Target, the sulfurtransferase TusD from Candidatus Lokiarchaeota: MFLINHYEKINKWYNFKIIGLDLKYLAQKMNEKMTELKKIFTIIIGDGAYTSERPYTMLRFAYTALLEEHKINIFLVEDGVFVGKKNQEPASYDNVGKWMKDVIEEGANVKACGVCMKARGISQDEFIDGIEKTTMNTLVEMCAEADNVLFS

Starting design, an 80-residue minibinder: DELFEEEKPEYIMEAAEKAIKAAKKVMKSLKDLPPKERERKAAIIVNALVKFVEEAEKAKSMKELEKAGERFMKRLNQAA

This is the structural model for those sequences.
Amino acid sequence: MFLINHYEKINKWYNFKIIGLDLKYLAQKMNEKMTELKKIFTIIIGDGAYTSERPYTMLRFAYTALLEEHKINIFLVEDGVFVGKKNQEPASYDNVGKWMKDVIEEGANVKACGVCMKARGISQDEFIDGIEKTTMNTLVEMCAEADNVLFS
Amino acid sequence: DELFEEEKPEYIMEAAEKAIKAAKKVMKSLKDLPPKERERKAAIIVNALVKFVEEAEKAKSMKELEKAGERFMKRLNQAA
């Protein structure tokens, strides 16, 4: 009885590993075919999280682009630095903070203008993990490398 | 967590089977799309399955496995 249960667990684990290897191979072949379609997008977000739907729309765009294996840079300027705050709990709007966490998890490179944060009294510890404050030099670099720049 | 680690192969295989079933349903819905759009969406579906398998393999609790499932469904819904 114990040997049968042990064998069954080993067999389940083995089957899971095989499934994973098959999927990774298929993904590799599909992604190699589409490599020339991959682009770099830089998205500049200037509106506050819930003062317009533009930050929400840009994060949805970024999420889909990341799932299609594009590179996404996001730079928060002006009131857009509020988009990066943790613990956002809107009553009626879709949670922009949750979308920001999701795009970071999918690999977005997210930076915030330190001068804009200071002007608004926002400290680093108020930001979602993974967002780094930086300077305009970083924004210039992000735009220079991008295939497309979107200012929202 | 101790019980999860002992039964993990069963939990993750069941979750993988459910994820593959959902992915196949979405994949079938792509058949009438233009070839380039179908290829893009199929890649999203397959990449979502790969990410799920990787996250499920690393899960240390049922809660972490459930979160991996939630992320998978959100990713899959972008292809639907």

The site was largely helical. Binder helices 1 and 2 lay along the target's Lys9 to Met30, where lysines flanked hydrophobic residues such as Trp13, Phe16 and Leu23. Helices 2 and 3 met the target's Tyr63 and Leu67 and an acidic patch of Asp102, Glu105 and Glu106. All structures and binding effects came from computation, with nothing measured. Each mutant was compared with the reference, the best design so far.

The first mutant had valine in place of Ala42, which grazed target Met30, and histidine in place of Arg75, which touched target Leu67 and formed a salt bridge with Glu106. It ranked level with the reference and was set aside. Val42 rested against Met30, and His75 kept both neighbors, now hydrogen-bonding to Glu106. The binder's Arg71 moved its salt bridge from Glu105 to Glu106, possibly compensating.

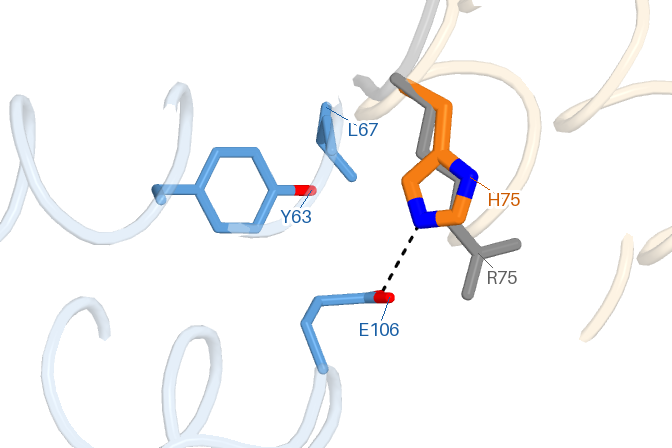
Histidine (orange) in place of Arg75 (gray), with target Tyr63, Leu67 and Glu106 (blue). Only one of the repeated predictions is pictured each time, with dashes for its possible hydrogen bonds; only those that persist from model to model count as bonds in the text.

Next came serine in place of Ala16, which lay against target Phe16, and methionine in place of Arg71, the salt-bridge partner of target Glu105. The pair was predicted to impair binding. Ser16 hardly reached the aromatic ring, and Met71 touched Glu105 without pairing with its charge. Either loss could have been responsible.

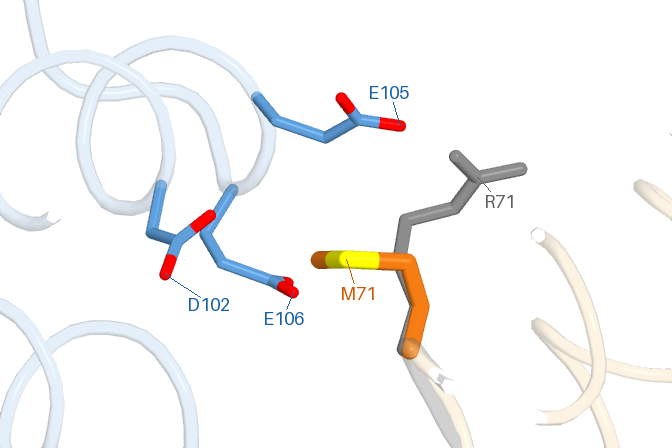
Methionine in place of Arg71, with target Asp102, Glu105 and Glu106.

Tryptophan went in place of Met13, a helix 1 residue touching target Lys12, Asn15, Phe16 and Ile19. The ranking barely moved. The larger ring met the same residues, so its bulk apparently added little.

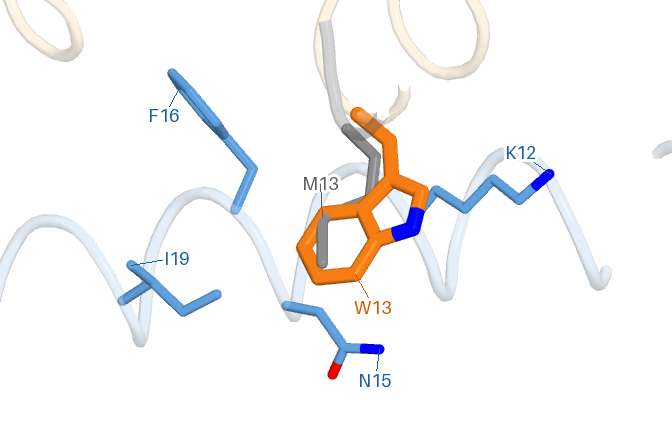
Tryptophan in place of Met13, with target Lys12, Asn15, Phe16 and Ile19.

Another mutant carried arginine in place of Glu10, which leaned on target Lys12, and glutamate in place of Arg71, which paired with target Glu105. It ranked far worse. Arg10 found no lasting contact, and Glu71 sat near the target's Asp102 and Glu105. Both reversals put like charges together, a likely cost that could not be divided between them.

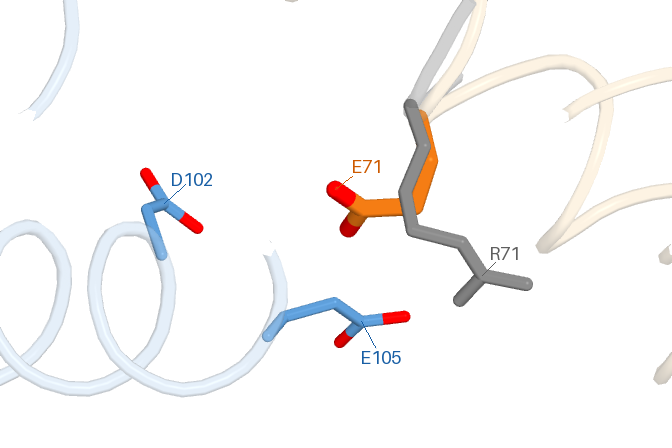
Glutamate in place of Arg71, with target Asp102 and Glu105.

On helix 2, alanine was tried in place of Val50, which contacted target Leu23 and Lys24. This replacement was predicted to impair binding. Ala50 reached only Leu23, while binder Asn47 lost its hydrogen bond to target Glu69 and binder Glu54 left Lys24. New contacts elsewhere on the helix apparently did not make up for these losses.

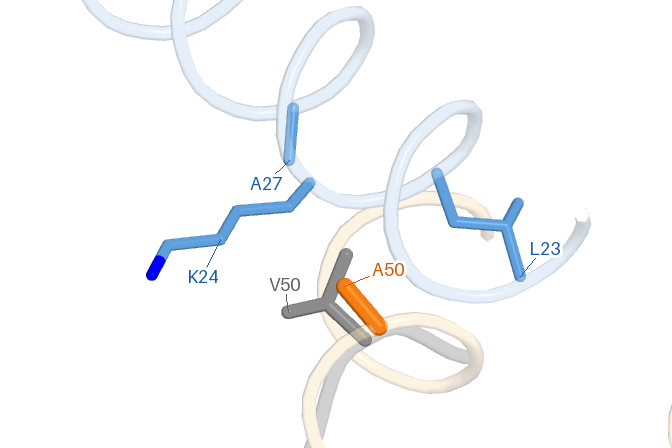
Alanine in place of Val50, with target Leu23, Lys24 and Ala27.

Asparagine in place of Glu7 came with arginine in place of Lys74. Glu7 had paired with target Lys9, while Lys74 had lain against target Tyr63 and Trp99 and paired with Asp102. Predicted binding was essentially unchanged. Asn7 scarcely met Lys9, and Arg74 left the aromatic rings but formed salt bridges with both Asp102 and Glu105, so gains may have offset losses.

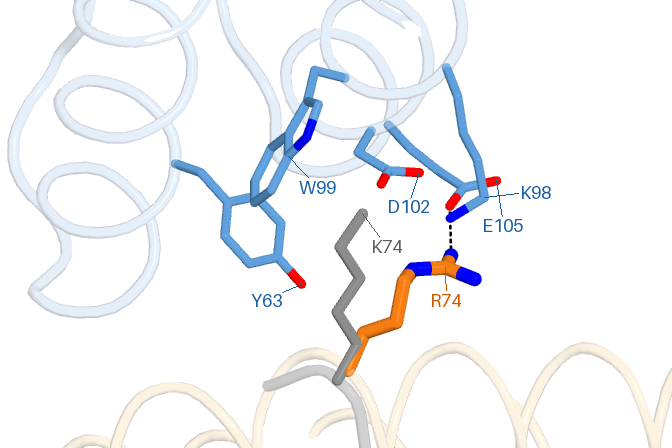
Arginine in place of Lys74, with target Tyr63, Trp99, Asp102 and Glu105.

Aspartate in place of Glu7, the partner of target Lys9, was combined with isoleucine in place of Ala42, at the edge of target Met30. The mutant ranked about the same. Asp7 preserved the salt bridge, Ile42 settled against Met30, and binder Arg40 paired with target Glu68. The contacts did not explain the lack of gain.

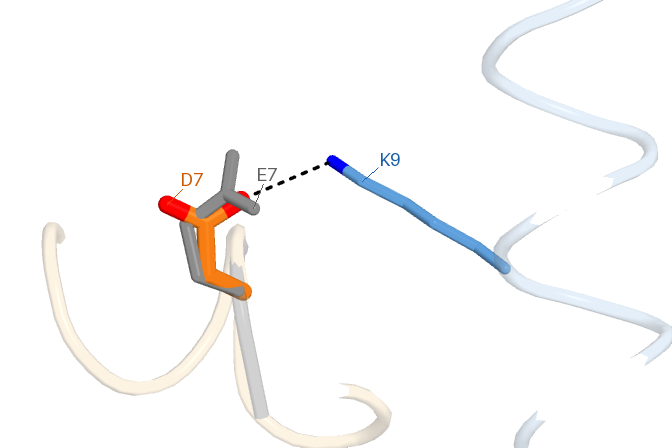
Aspartate in place of Glu7, with target Lys9.

Tryptophan was then put in place of Ala56, which sat on helix 2 against target Phe16. The ranking was far worse. No bound arrangement could be modelled with confidence, plausibly because a space suited to a methyl group could not hold an indole ring.

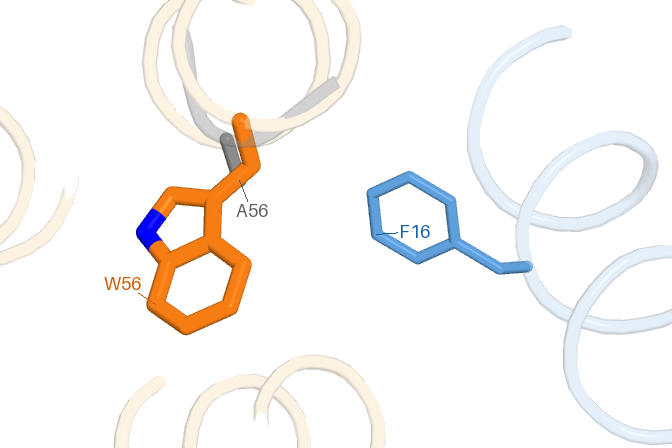
Tryptophan in place of Ala56, with target Phe16.

With asparagine in place of Glu54, which rested on target Lys24, predicted binding held steady. Asn54 hydrogen-bonded to that lysine, suggesting that a neutral polar group served as well as an acid.

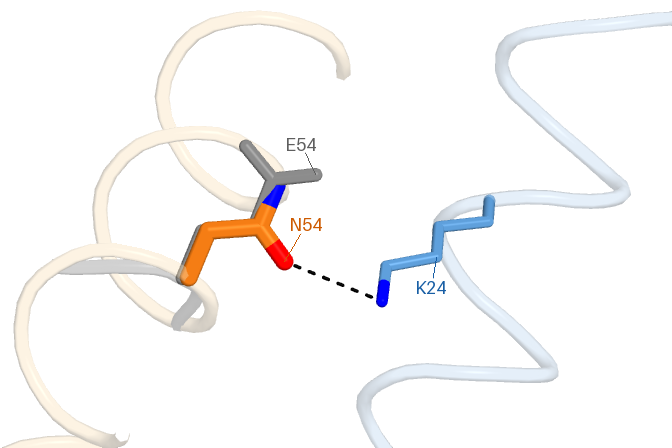
Asparagine in place of Glu54, with target Lys24.

Isoleucine went in place of Leu49, a helix 2 neighbor of target Leu23. This was predicted to impair binding severely, and no reliable complex emerged. Isoleucine's branching next to the backbone may have disturbed the helix or its packing, but there were no contacts to confirm this.

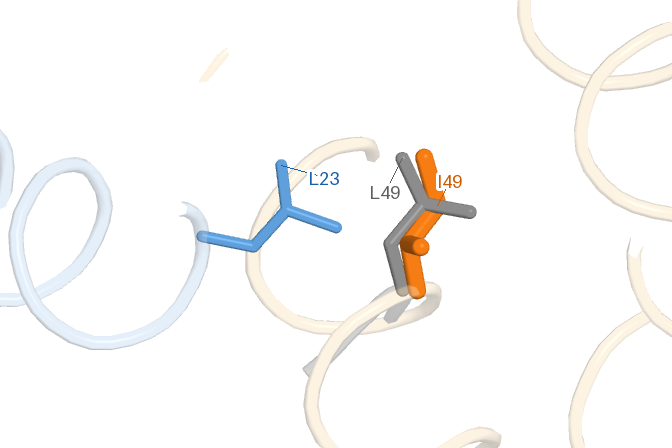
Isoleucine in place of Leu49, with target Leu23.

The next mutant, still built on the starting design, had phenylalanine in place of Ala43, which only brushed target Met30, Asn31 and Met34. It ranked better and became the reference. From helix 2, Phe43 pressed against those residues and reached target Glu68 and Glu69, while binder Arg40 gained a salt bridge to Glu68. The ring probably filled space that alanine had left open, with the flexible methionines offering a good surface for an aromatic group.

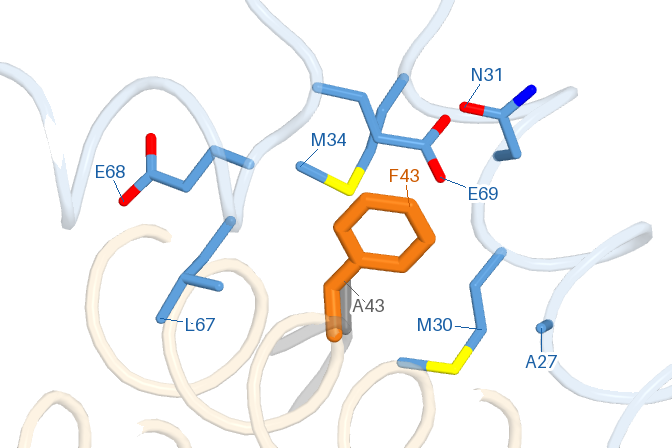
Phenylalanine in place of Ala43, with target Met30, Asn31, Met34, Glu68 and Glu69.

With Phe43 retained, arginine went in place of Lys51 and glutamate in place of Arg71. The old residues had paired with target Glu106 and Glu105, respectively. The mutant ranked worse. Arg51 kept its salt bridge, whereas Glu71 faced both target glutamates, making repulsion the likelier cause.

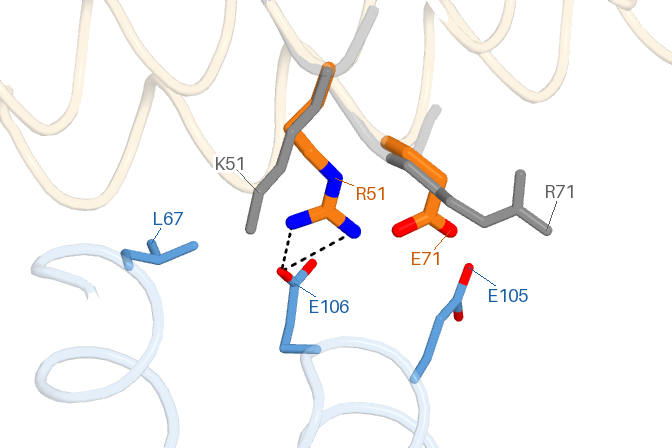
Glutamate in place of Arg71 and arginine in place of Lys51, with target Leu67, Glu105 and Glu106.

Tryptophan in place of Ala56, beside target Phe16, returned with methionine in place of Arg75, which touched target Leu67 and paired with Glu106. Together they ranked far worse, and the binder could not be placed reliably. Trp56 had done this alone earlier, so the effect of Met75 remained unknown.

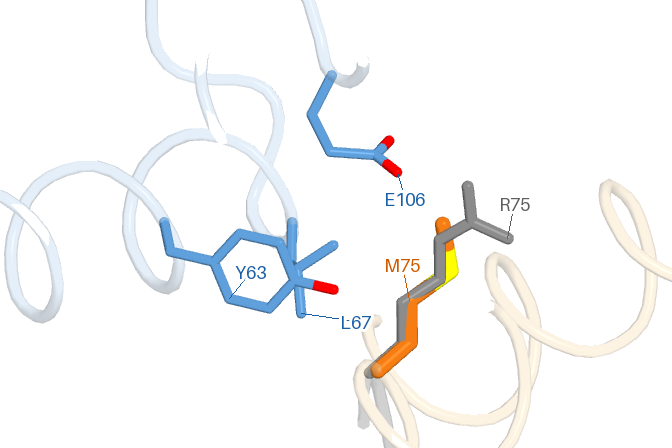
Methionine in place of Arg75, with target Tyr63, Leu67 and Glu106.

Leucine in place of Ala16, against target Phe16, was joined by alanine in place of Val50, against target Leu23 and Lys24. The combination was predicted to improve binding, and both replacements entered the reference. Leu16 spanned target Phe16 and Ile19, though binder Ile20 lost touch with the latter. Ala50 kept both its neighbors this time, and binder Phe43 and Asn47 gained contact with target Ala27. Since Ala50 alone had ranked worse, leucine's added hydrophobic contact was a plausible cause. However, Leu16 was never tried alone, and alanine may have fitted differently with Phe43 present.

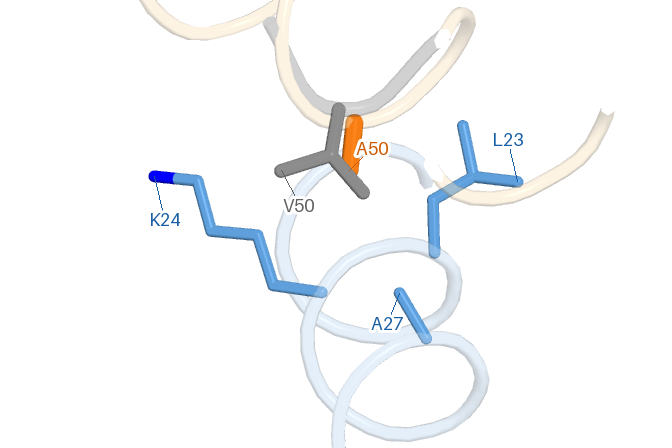
Alanine in place of Val50, with target Leu23, Lys24 and Ala27.

Threonine was tried in place of Ser29, a helix 1 residue with no persistent target contact. It made no appreciable difference to the ranking, probably because Thr29 also stayed off the interface.

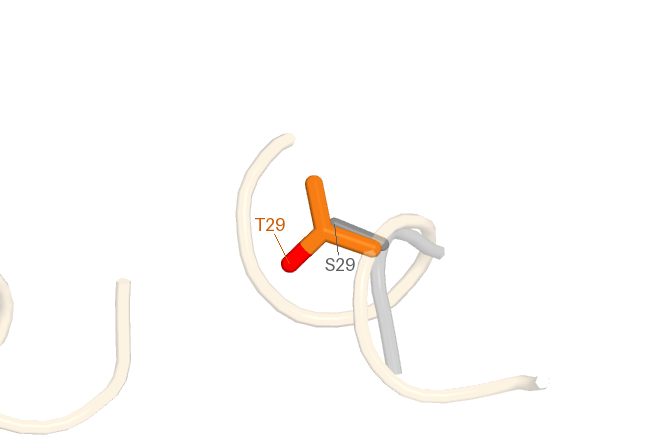
Threonine in place of Ser29, with no target residue near enough to draw.

Asparagine in place of Glu54, beside target Lys24, accompanied histidine in place of Gln78, which touched target Tyr63 and Leu67 and hydrogen-bonded to Thr64. The mutant ranked alongside the reference and was not kept. Asn54 hydrogen-bonded to Lys24 and His78 preserved glutamine's contacts, suggesting roughly equivalent polar exchanges.

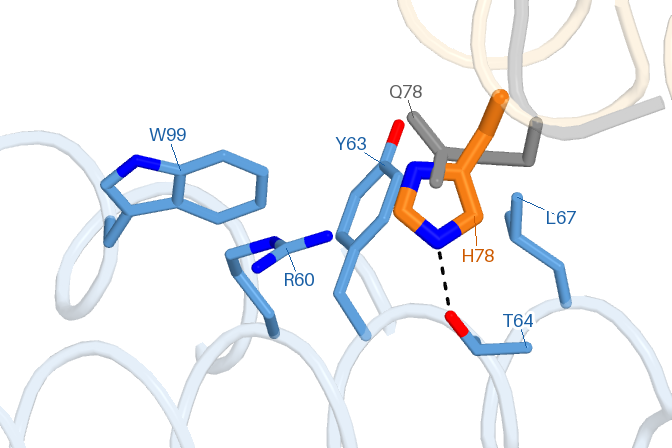
Histidine in place of Gln78, with target Tyr63, Thr64 and Leu67.

The best design carried Leu16, Phe43 and Ala50, had a confidently predicted interface, and ranked far better than the start: DELFEEEKPEYIMEALEKAIKAAKKVMKSLKDLPPKERERKAFIIVNALAKFVEEAEKAKSMKELEKAGERFMKRLNQAA

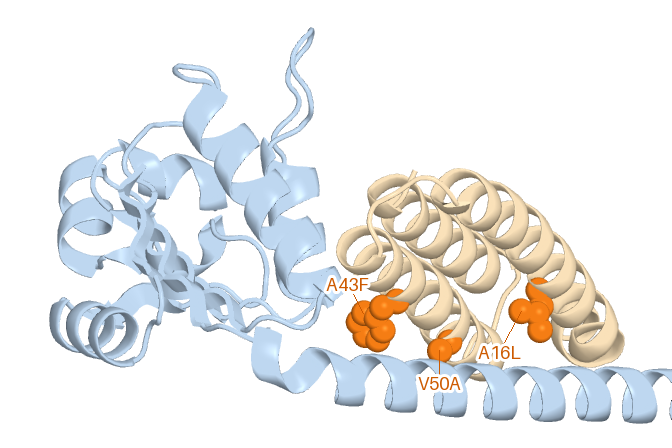
The final complex, with the target pale blue, the binder pale orange and the side chains that differ from the start as orange spheres.

Overall, the predictions favored hydrophobic bulk where the target appeared to have room: an aromatic ring at binder position 43 against target Met30 and Met34, and leucine at 16 against target Phe16 and Ile19. Alanine at 50 was favored only in their company. Leucine at 49, facing target Leu23, and a small residue at 56, facing target Phe16, were best left alone, since isoleucine at the first and tryptophan at the second each ranked far worse.

Around this core, the predictions favored complementary charge, with the binder's Glu10 and Glu57 facing target lysines and its basic residues at 51, 71, 74 and 75 facing the acidic patch. Polar alternatives were tolerated at binder positions 7, 54, 75 and 78, while extra bulk at 13 or 42 brought no evident gain. Every mutant lacking Arg71 ranked worse, though each carried a second replacement, so the predictions favored keeping that positive charge and avoiding an acid beside target Asp102, Glu105 and Glu106.